The binder covered a patch of β-strands and loops on the glycine cleavage system H protein of Vibrio vulnificus, a surface where exposed hydrophobic side chains lay among acidic ones. All structures and changes in binding described here were computed from models of the complex, and none was measured.

Target sequence: MDKTLKFTESHEWVRDNGDGTVTIGISEHAQEMLGDVVFVELPELEAEIEAGESFSLVESVKAASDIYAPVTGEVVEVNEELSDSPELINEEPYEGGWIVKVKLSDPSELDNLKDAEEYLNSIEED

Starting minibinder, 66 residues: SRKARARREFRRIIKEVWDNREFATEAELERLHELARRYNKTGDFEAVRGEMRAILRRVLERAARQ

Computed backbone of the complex, before any changes:
Amino acid sequence: MDKTLKFTESHEWVRDNGDGTVTIGISEHAQEMLGDVVFVELPELEAEIEAGESFSLVESVKAASDIYAPVTGEVVEVNEELSDSPELINEEPYEGGWIVKVKLSDPSELDNLKDAEEYLNSIEED
Amino acid sequence: SRKARARREFRRIIKEVWDNREFATEAELERLHELARRYNKTGDFEAVRGEMRAILRRVLERAARQ
């Protein structure tokens, strides 16, 4: 796992792309809890998302769960491959399993997220 | 907006069916998934809304008979 990633309590990850945008997906731990993913809702381009708000839904063979926005911003790219290959969430959660790219409205919101070490410690203690 | 409201209802229907999945048939869950994929590809909630609502209604009616 890339140790520069930031994480939410609800198991979303954020990669700072360094150009005012971030990439967002769900963690290895989240995909393990979900099981085989069969559907990922793809938000629309240019949609506005607000930190803490659900912006997508993932459905597995055993559950349906909201995906919550880690940051506030505008969706500038969606991973269209997830429409036909939702299993990328399971197989490559930090690589091909990314869901959206967002142009940040408030870059300081990244400071509210867990770093990778803090996140890994939090899921080991459960 | 109208699109944001549609997406919230879409997510609510799926979550409520899964919250009551013991009252959903396997065929209904499979159909719900197919409708969700169709919405994902088209962006057209109106095309799937009626059937998604009907599935949820049937699930909730069965739950209420317990």

At the outset, binder helix 1 laid F10 and I14 against target F39 and L57, while its K3, R7, R11 and K15 formed salt bridges among target E41, E44 and D66. Binder W18 rested on the target stretch from E59 to A64. Helix 2 contributed H33, A36, N40 and K41. Each trial was made from, and compared with, the best design so far, called the baseline.

## Trial 1: G43N

The substitution G43N, in the binder loop after helix 2, raised predicted affinity sharply. Glycine had only grazed target E44, whereas asparagine packed against it. A polar side chain probably suited this acidic spot, although a change in loop conformation may also have contributed. G43N was carried forward.

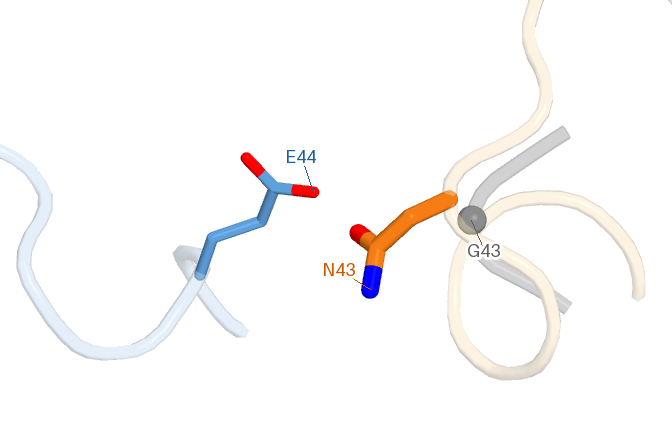
G43N beside target E44, with the old side chain in gray, the new one in orange and the target in blue. Only one of the repeated predictions is pictured each time, with dashes for its possible hydrogen bonds; the text follows the consensus of the predictions, so the two can differ.

## Trial 2: W18H/A36L

With W18H/A36L, the design ranked better. The smaller histidine gave up tryptophan's hydrogen bond to target E59 and its contact with V61, but stayed against K62, A63 and A64 and bonded to the A63 backbone. On helix 2, leucine offered target F39 more hydrophobic surface than alanine had, and binder N40 gained a hydrogen bond to target S83. Neither substitution could be credited alone, and both entered the baseline.

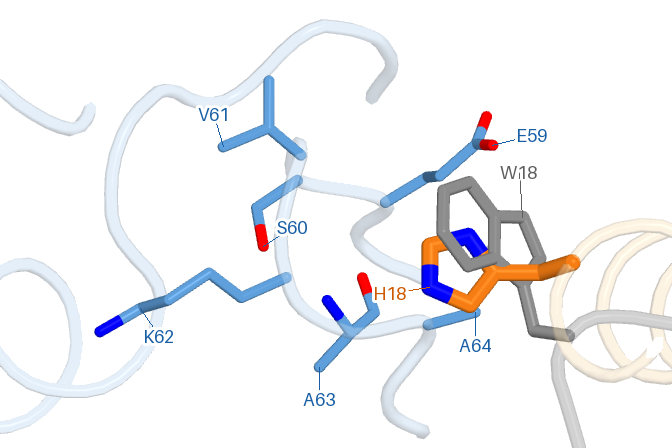
W18H beside target residues E59 to A64.

## Trial 3: H33Y

Predicted affinity fell steeply with H33Y, on helix 2. Like histidine, tyrosine packed against target E59 and hydrogen-bonded to it, and it also reached target V38. Elsewhere, binder R11 lost its packing against target F55. The larger ring may have shifted the binder, but the contacts did not readily explain so large a fall.

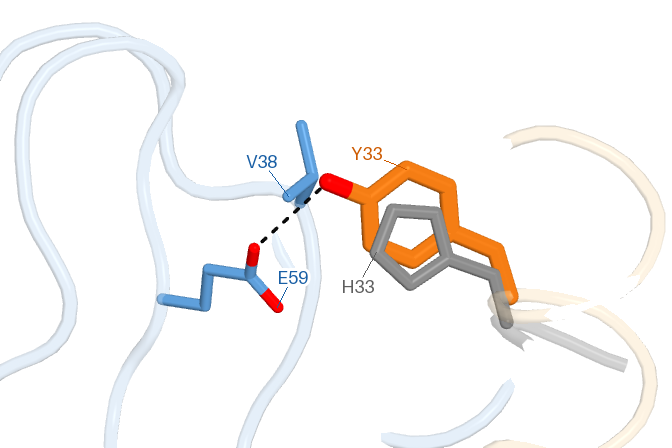
H33Y with target V38 and E59.

## Trial 4: K3R/H33Y

The pair K3R/H33Y ranked far worse than the baseline. Arginine preserved lysine's salt bridge to target E44, tyrosine again added contact with target V38, and binder H18 gained hydrogen bonds to target E59 and the K62 backbone. Given the previous trial, tyrosine was the likely cause, and the added contacts did not compensate.

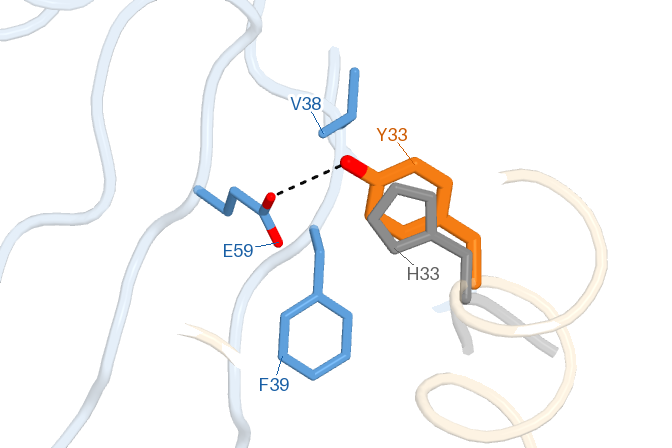
H33Y with target V38, F39 and E59.

## Trial 5: R11H/R21N

R11H/R21N, both on helix 1, brought a large fall in predicted affinity. Binder R11 had formed a salt bridge with target E41, packed against E41, F55 and L57, and hydrogen-bonded to S54 and the F55 backbone. Histidine, shorter and mostly neutral, kept a hydrogen bond to E41 and some packing but lost the salt bridge and the contacts with S54 and F55. Binder position 21 merely brushed target V61 before and after, so the loss of R11 probably mattered more.

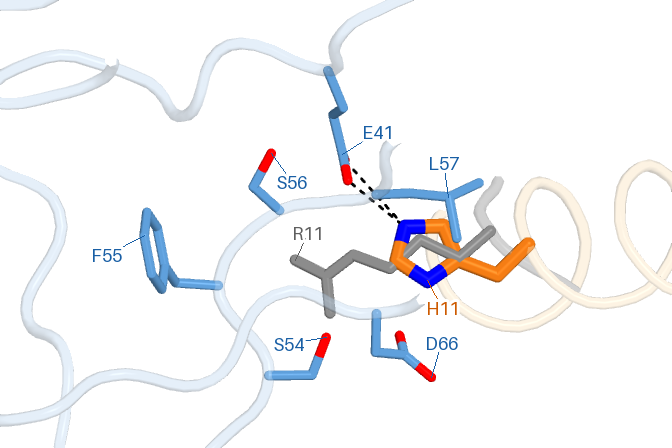
R11H with target E41, S54, F55 and L57.

## Trial 6: R11N/K41Y

The R11N/K41Y variant ranked far worse. It could not be placed reliably on the target, so its new contacts were unknown. The substitutions removed the positive charges that had paired with target E41 and D84, plausibly loosening both helices at once.

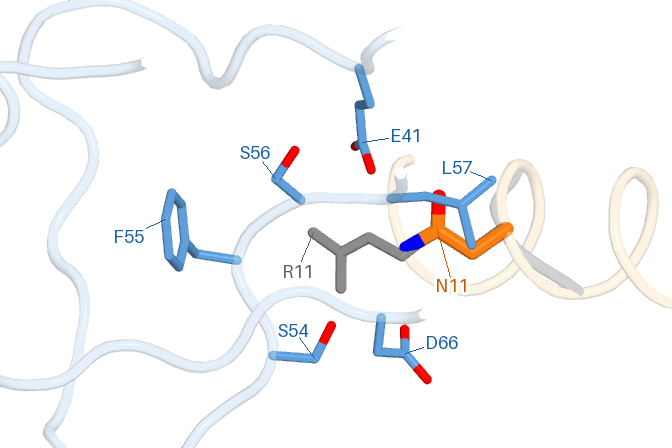
R11N laid onto the earlier design's pose, near target E41, S54, F55 and L57.

## Trial 7: R11H/H33R

Predicted affinity dropped sharply for R11H/H33R, and its position on the target was uncertain. Arginine at binder position 33 could in principle have paired with target E59, the partner of the original histidine. Any such benefit apparently failed to offset the loss of R11 and its hydrogen bonds.

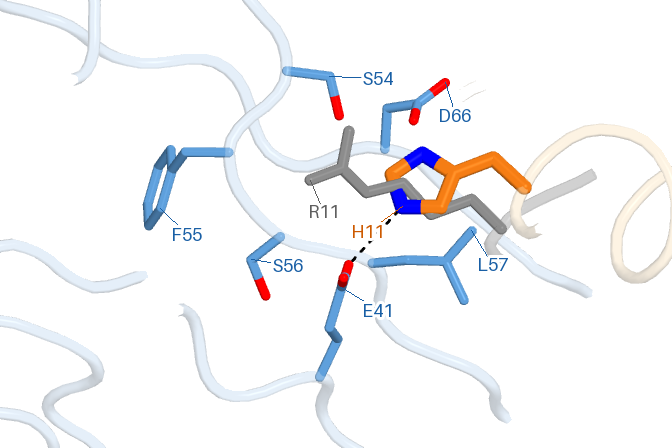
R11H near target E41 and S54 to L57.

## Trial 8: R21G/N40S

R21G/N40S ranked far worse and gave no dependable model of the complex. Binder N40 had packed against target F39, E41 and L42 and hydrogen-bonded to S83 and the backbone of V40 and L42. Serine was probably too short to span these partners as an amide could. Binder R21 had made little contact, but glycine there may have destabilized helix 1.

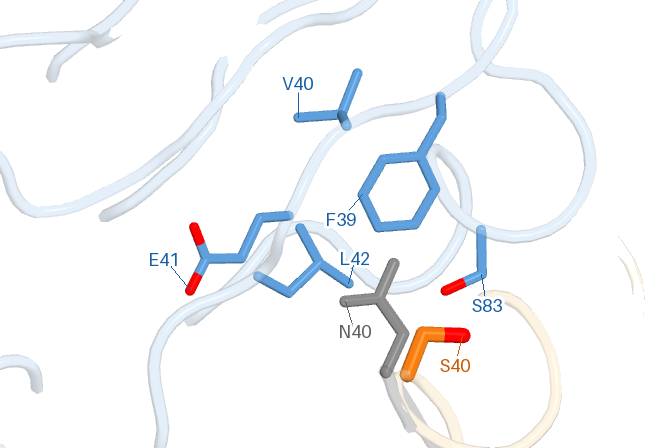
N40S laid onto the earlier design's pose, with target F39 to L42 and S83.

## Trial 9: K3R/R11P

With K3R/R11P, predicted affinity fell far below the baseline, and no clear binding arrangement emerged. K3R conserved the charge facing target E44, leaving proline as the stronger suspect. It removed the arginine that had reached target E41, S54 and F55 and, lacking a backbone NH, probably distorted helix 1.

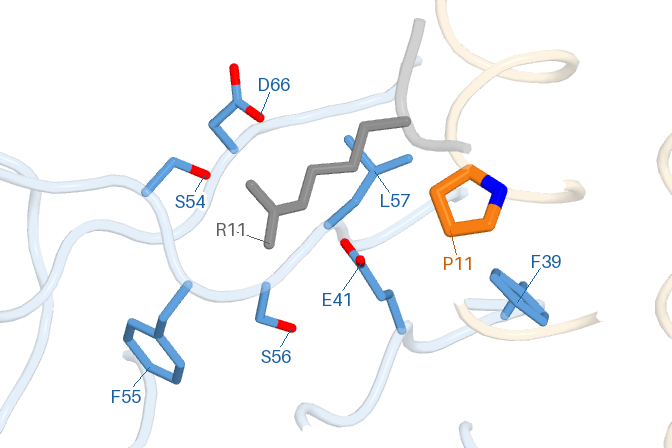
R11P near target F39, E41 and S54 to L57.

## Trial 10: K3R/A6E

Predicted affinity rose with K3R/A6E, near the start of helix 1. Arginine kept the salt bridge to target E44, and neither alanine nor glutamate at binder position 6 touched the target consistently. The contacts therefore left the gain unexplained, although glutamate may have steadied the helix by pairing with nearby basic residues. Both substitutions joined the baseline.

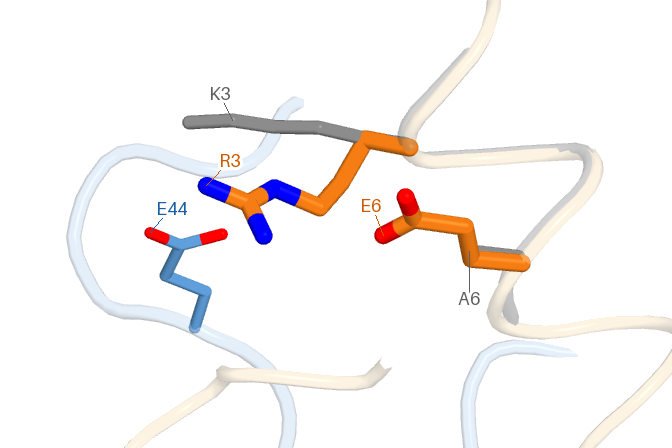
K3R and A6E with target E44.

## Trial 11: H33Y/A47E

H33Y/A47E ranked worse than the new baseline. Tyrosine retained the contacts with target E59 and added V38 and F39, while binder R7 slipped off target P43. Position 47, on binder helix 3, had no lasting target contact in either form. Tyrosine again seemed the likelier cause.

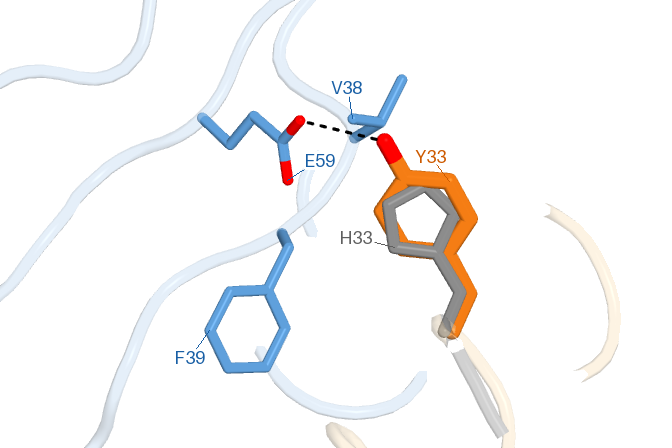
H33Y beside target V38, F39 and E59.

## Trial 12: R7L/R21I

The helix 1 substitutions R7L/R21I lowered predicted affinity. Binder R7 had formed a salt bridge with target E41, bonded to the L42 backbone and rested against P43, whereas leucine scarcely reached E41. Isoleucine lost the faint contact of binder R21 with target V61 and K62. Removing a positive charge beside E41 was probably the larger cost.

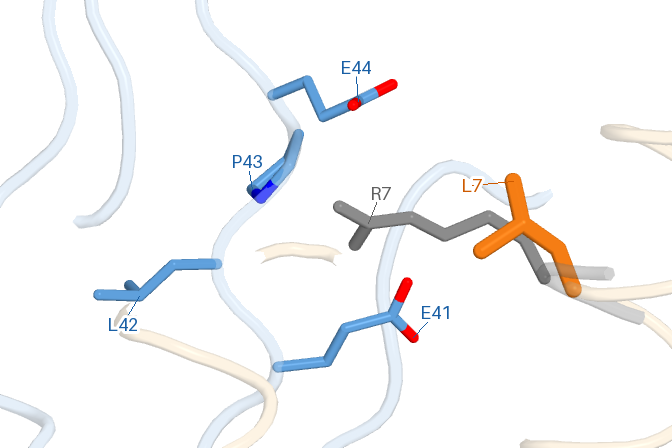
R7L with target E41 to E44.

## Trial 13: K15Y

The single substitution K15Y ranked far worse. Lysine had lain against target L57 and formed a salt bridge with D66. Tyrosine touched more of the target, packing against L57, A64, S65 and D66 and hydrogen-bonding to D66, but carried no charge. Binder R7 and R11 also lost some packing, and binder H18 lost its bond to target A63. The missing charge and the bulkier ring may both have contributed.

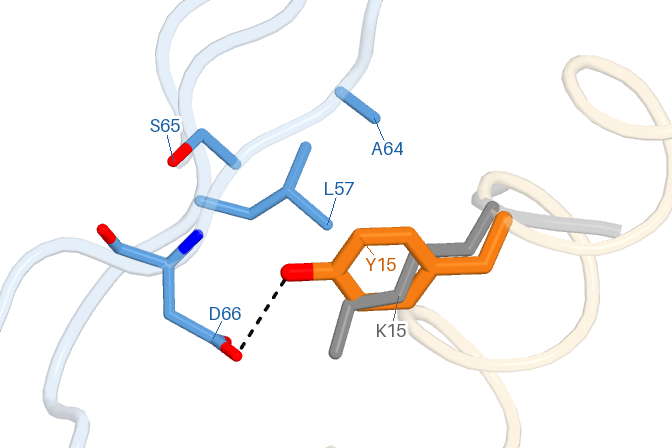
K15Y with target L57, A64, S65 and D66.

## Trial 14: F10A/H33Y

A large fall in predicted affinity followed F10A/H33Y. Binder F10 had covered target F39 and E41, and alanine maintained neither contact. Tyrosine once more lay against target V38 and E59. Because H33Y had been strongly unfavorable alone, the separate cost of F10A could not be judged.

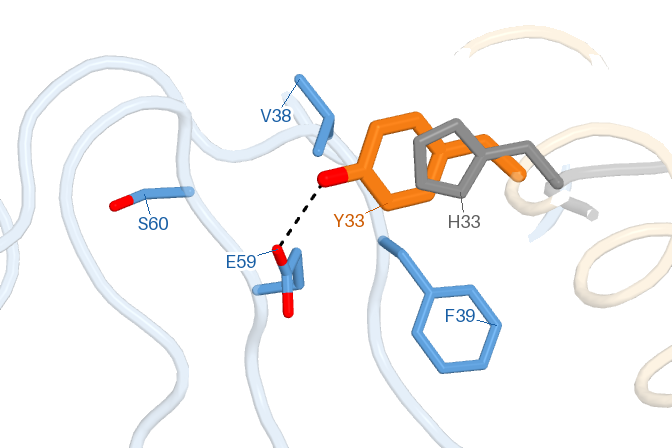
H33Y with target V38, F39, E59 and S60.

## Trial 15: R11Y/N40L

R11Y/N40L ranked far worse and left the binder without a well-defined placement. Both original side chains had hydrogen-bonded to the target backbone. A leucine side chain could form no such bonds, and tyrosine lacked the charge to pair with target E41, so the variant probably lost an anchor on each helix.

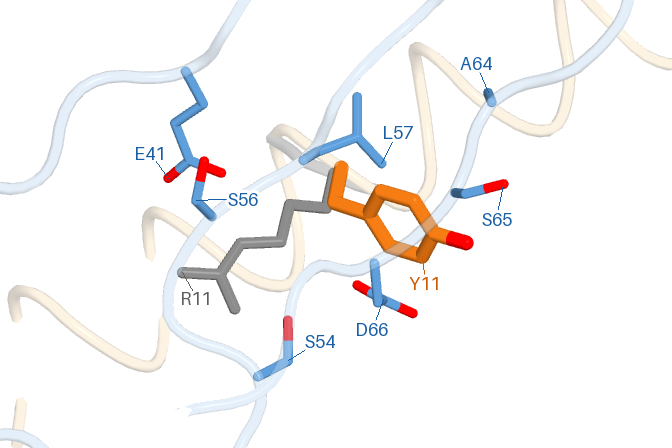
R11Y laid onto the earlier design's pose, near target E41, S54, L57 and D66.

## Trial 16: F10G/K41T

For F10G/K41T, predicted affinity fell sharply. Glycine lost the packing against target F39 and E41, and threonine exchanged the salt bridge to target D84 for a glancing contact with S83. Binder R11 also lost its hold on target F55. Either substitution could have been responsible, and glycine may additionally have weakened helix 1.

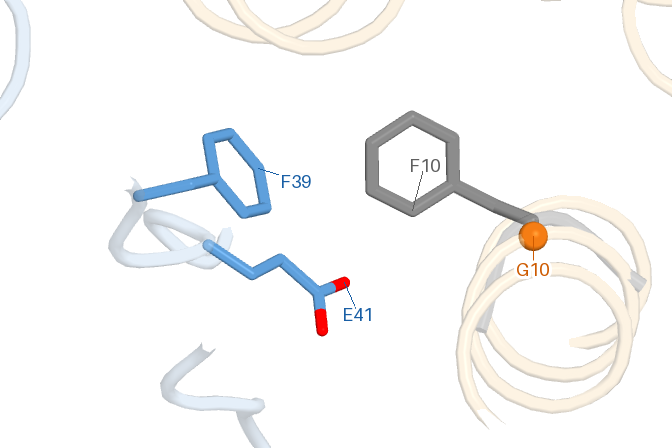
F10G with target F39 and E41.

## The resulting design

The best design came from trial 10 and carried K3R/A6E/W18H/A36L/G43N. It ranked far better than the starting design, and its interface was predicted with confidence.

Final sequence: SRRARERREFRRIIKEVHDNREFATEAELERLHELLRRYNKTNDFEAVRGEMRAILRRVLERAARQ

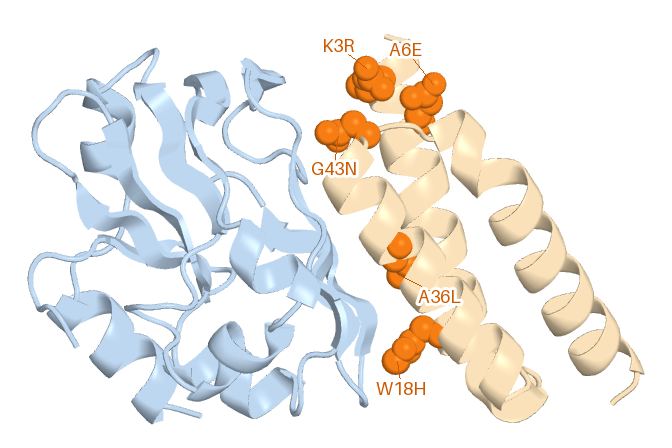
The final complex, with the target in pale blue, the binder in pale orange and the side chains that differ from the start as orange spheres.

## What the predictions favored

The predictions favored a binder that covered target F39 and L57 with hydrophobic side chains, here F10, I14 and L36, and met the surrounding acids with positive charges. Binder R7 and R11 paired with target E41, R3 with target E44, K15 with target D66, and K41 with target D84. Binder R11 and N40 appeared to be anchors, each hydrogen-bonding to the target backbone, although neither was ever replaced alone.

Polar side chains of moderate size suited the remaining sites: histidine at binder positions 18 and 33, and asparagine at 43, the only gain traced to a single substitution. The predictions disfavored tyrosine at binder positions 15 and 33 despite its wider contacts. They also went against every variant that truncated the binder's F10, replaced its N40, or removed the charge from its R7, R11, K15 or K41.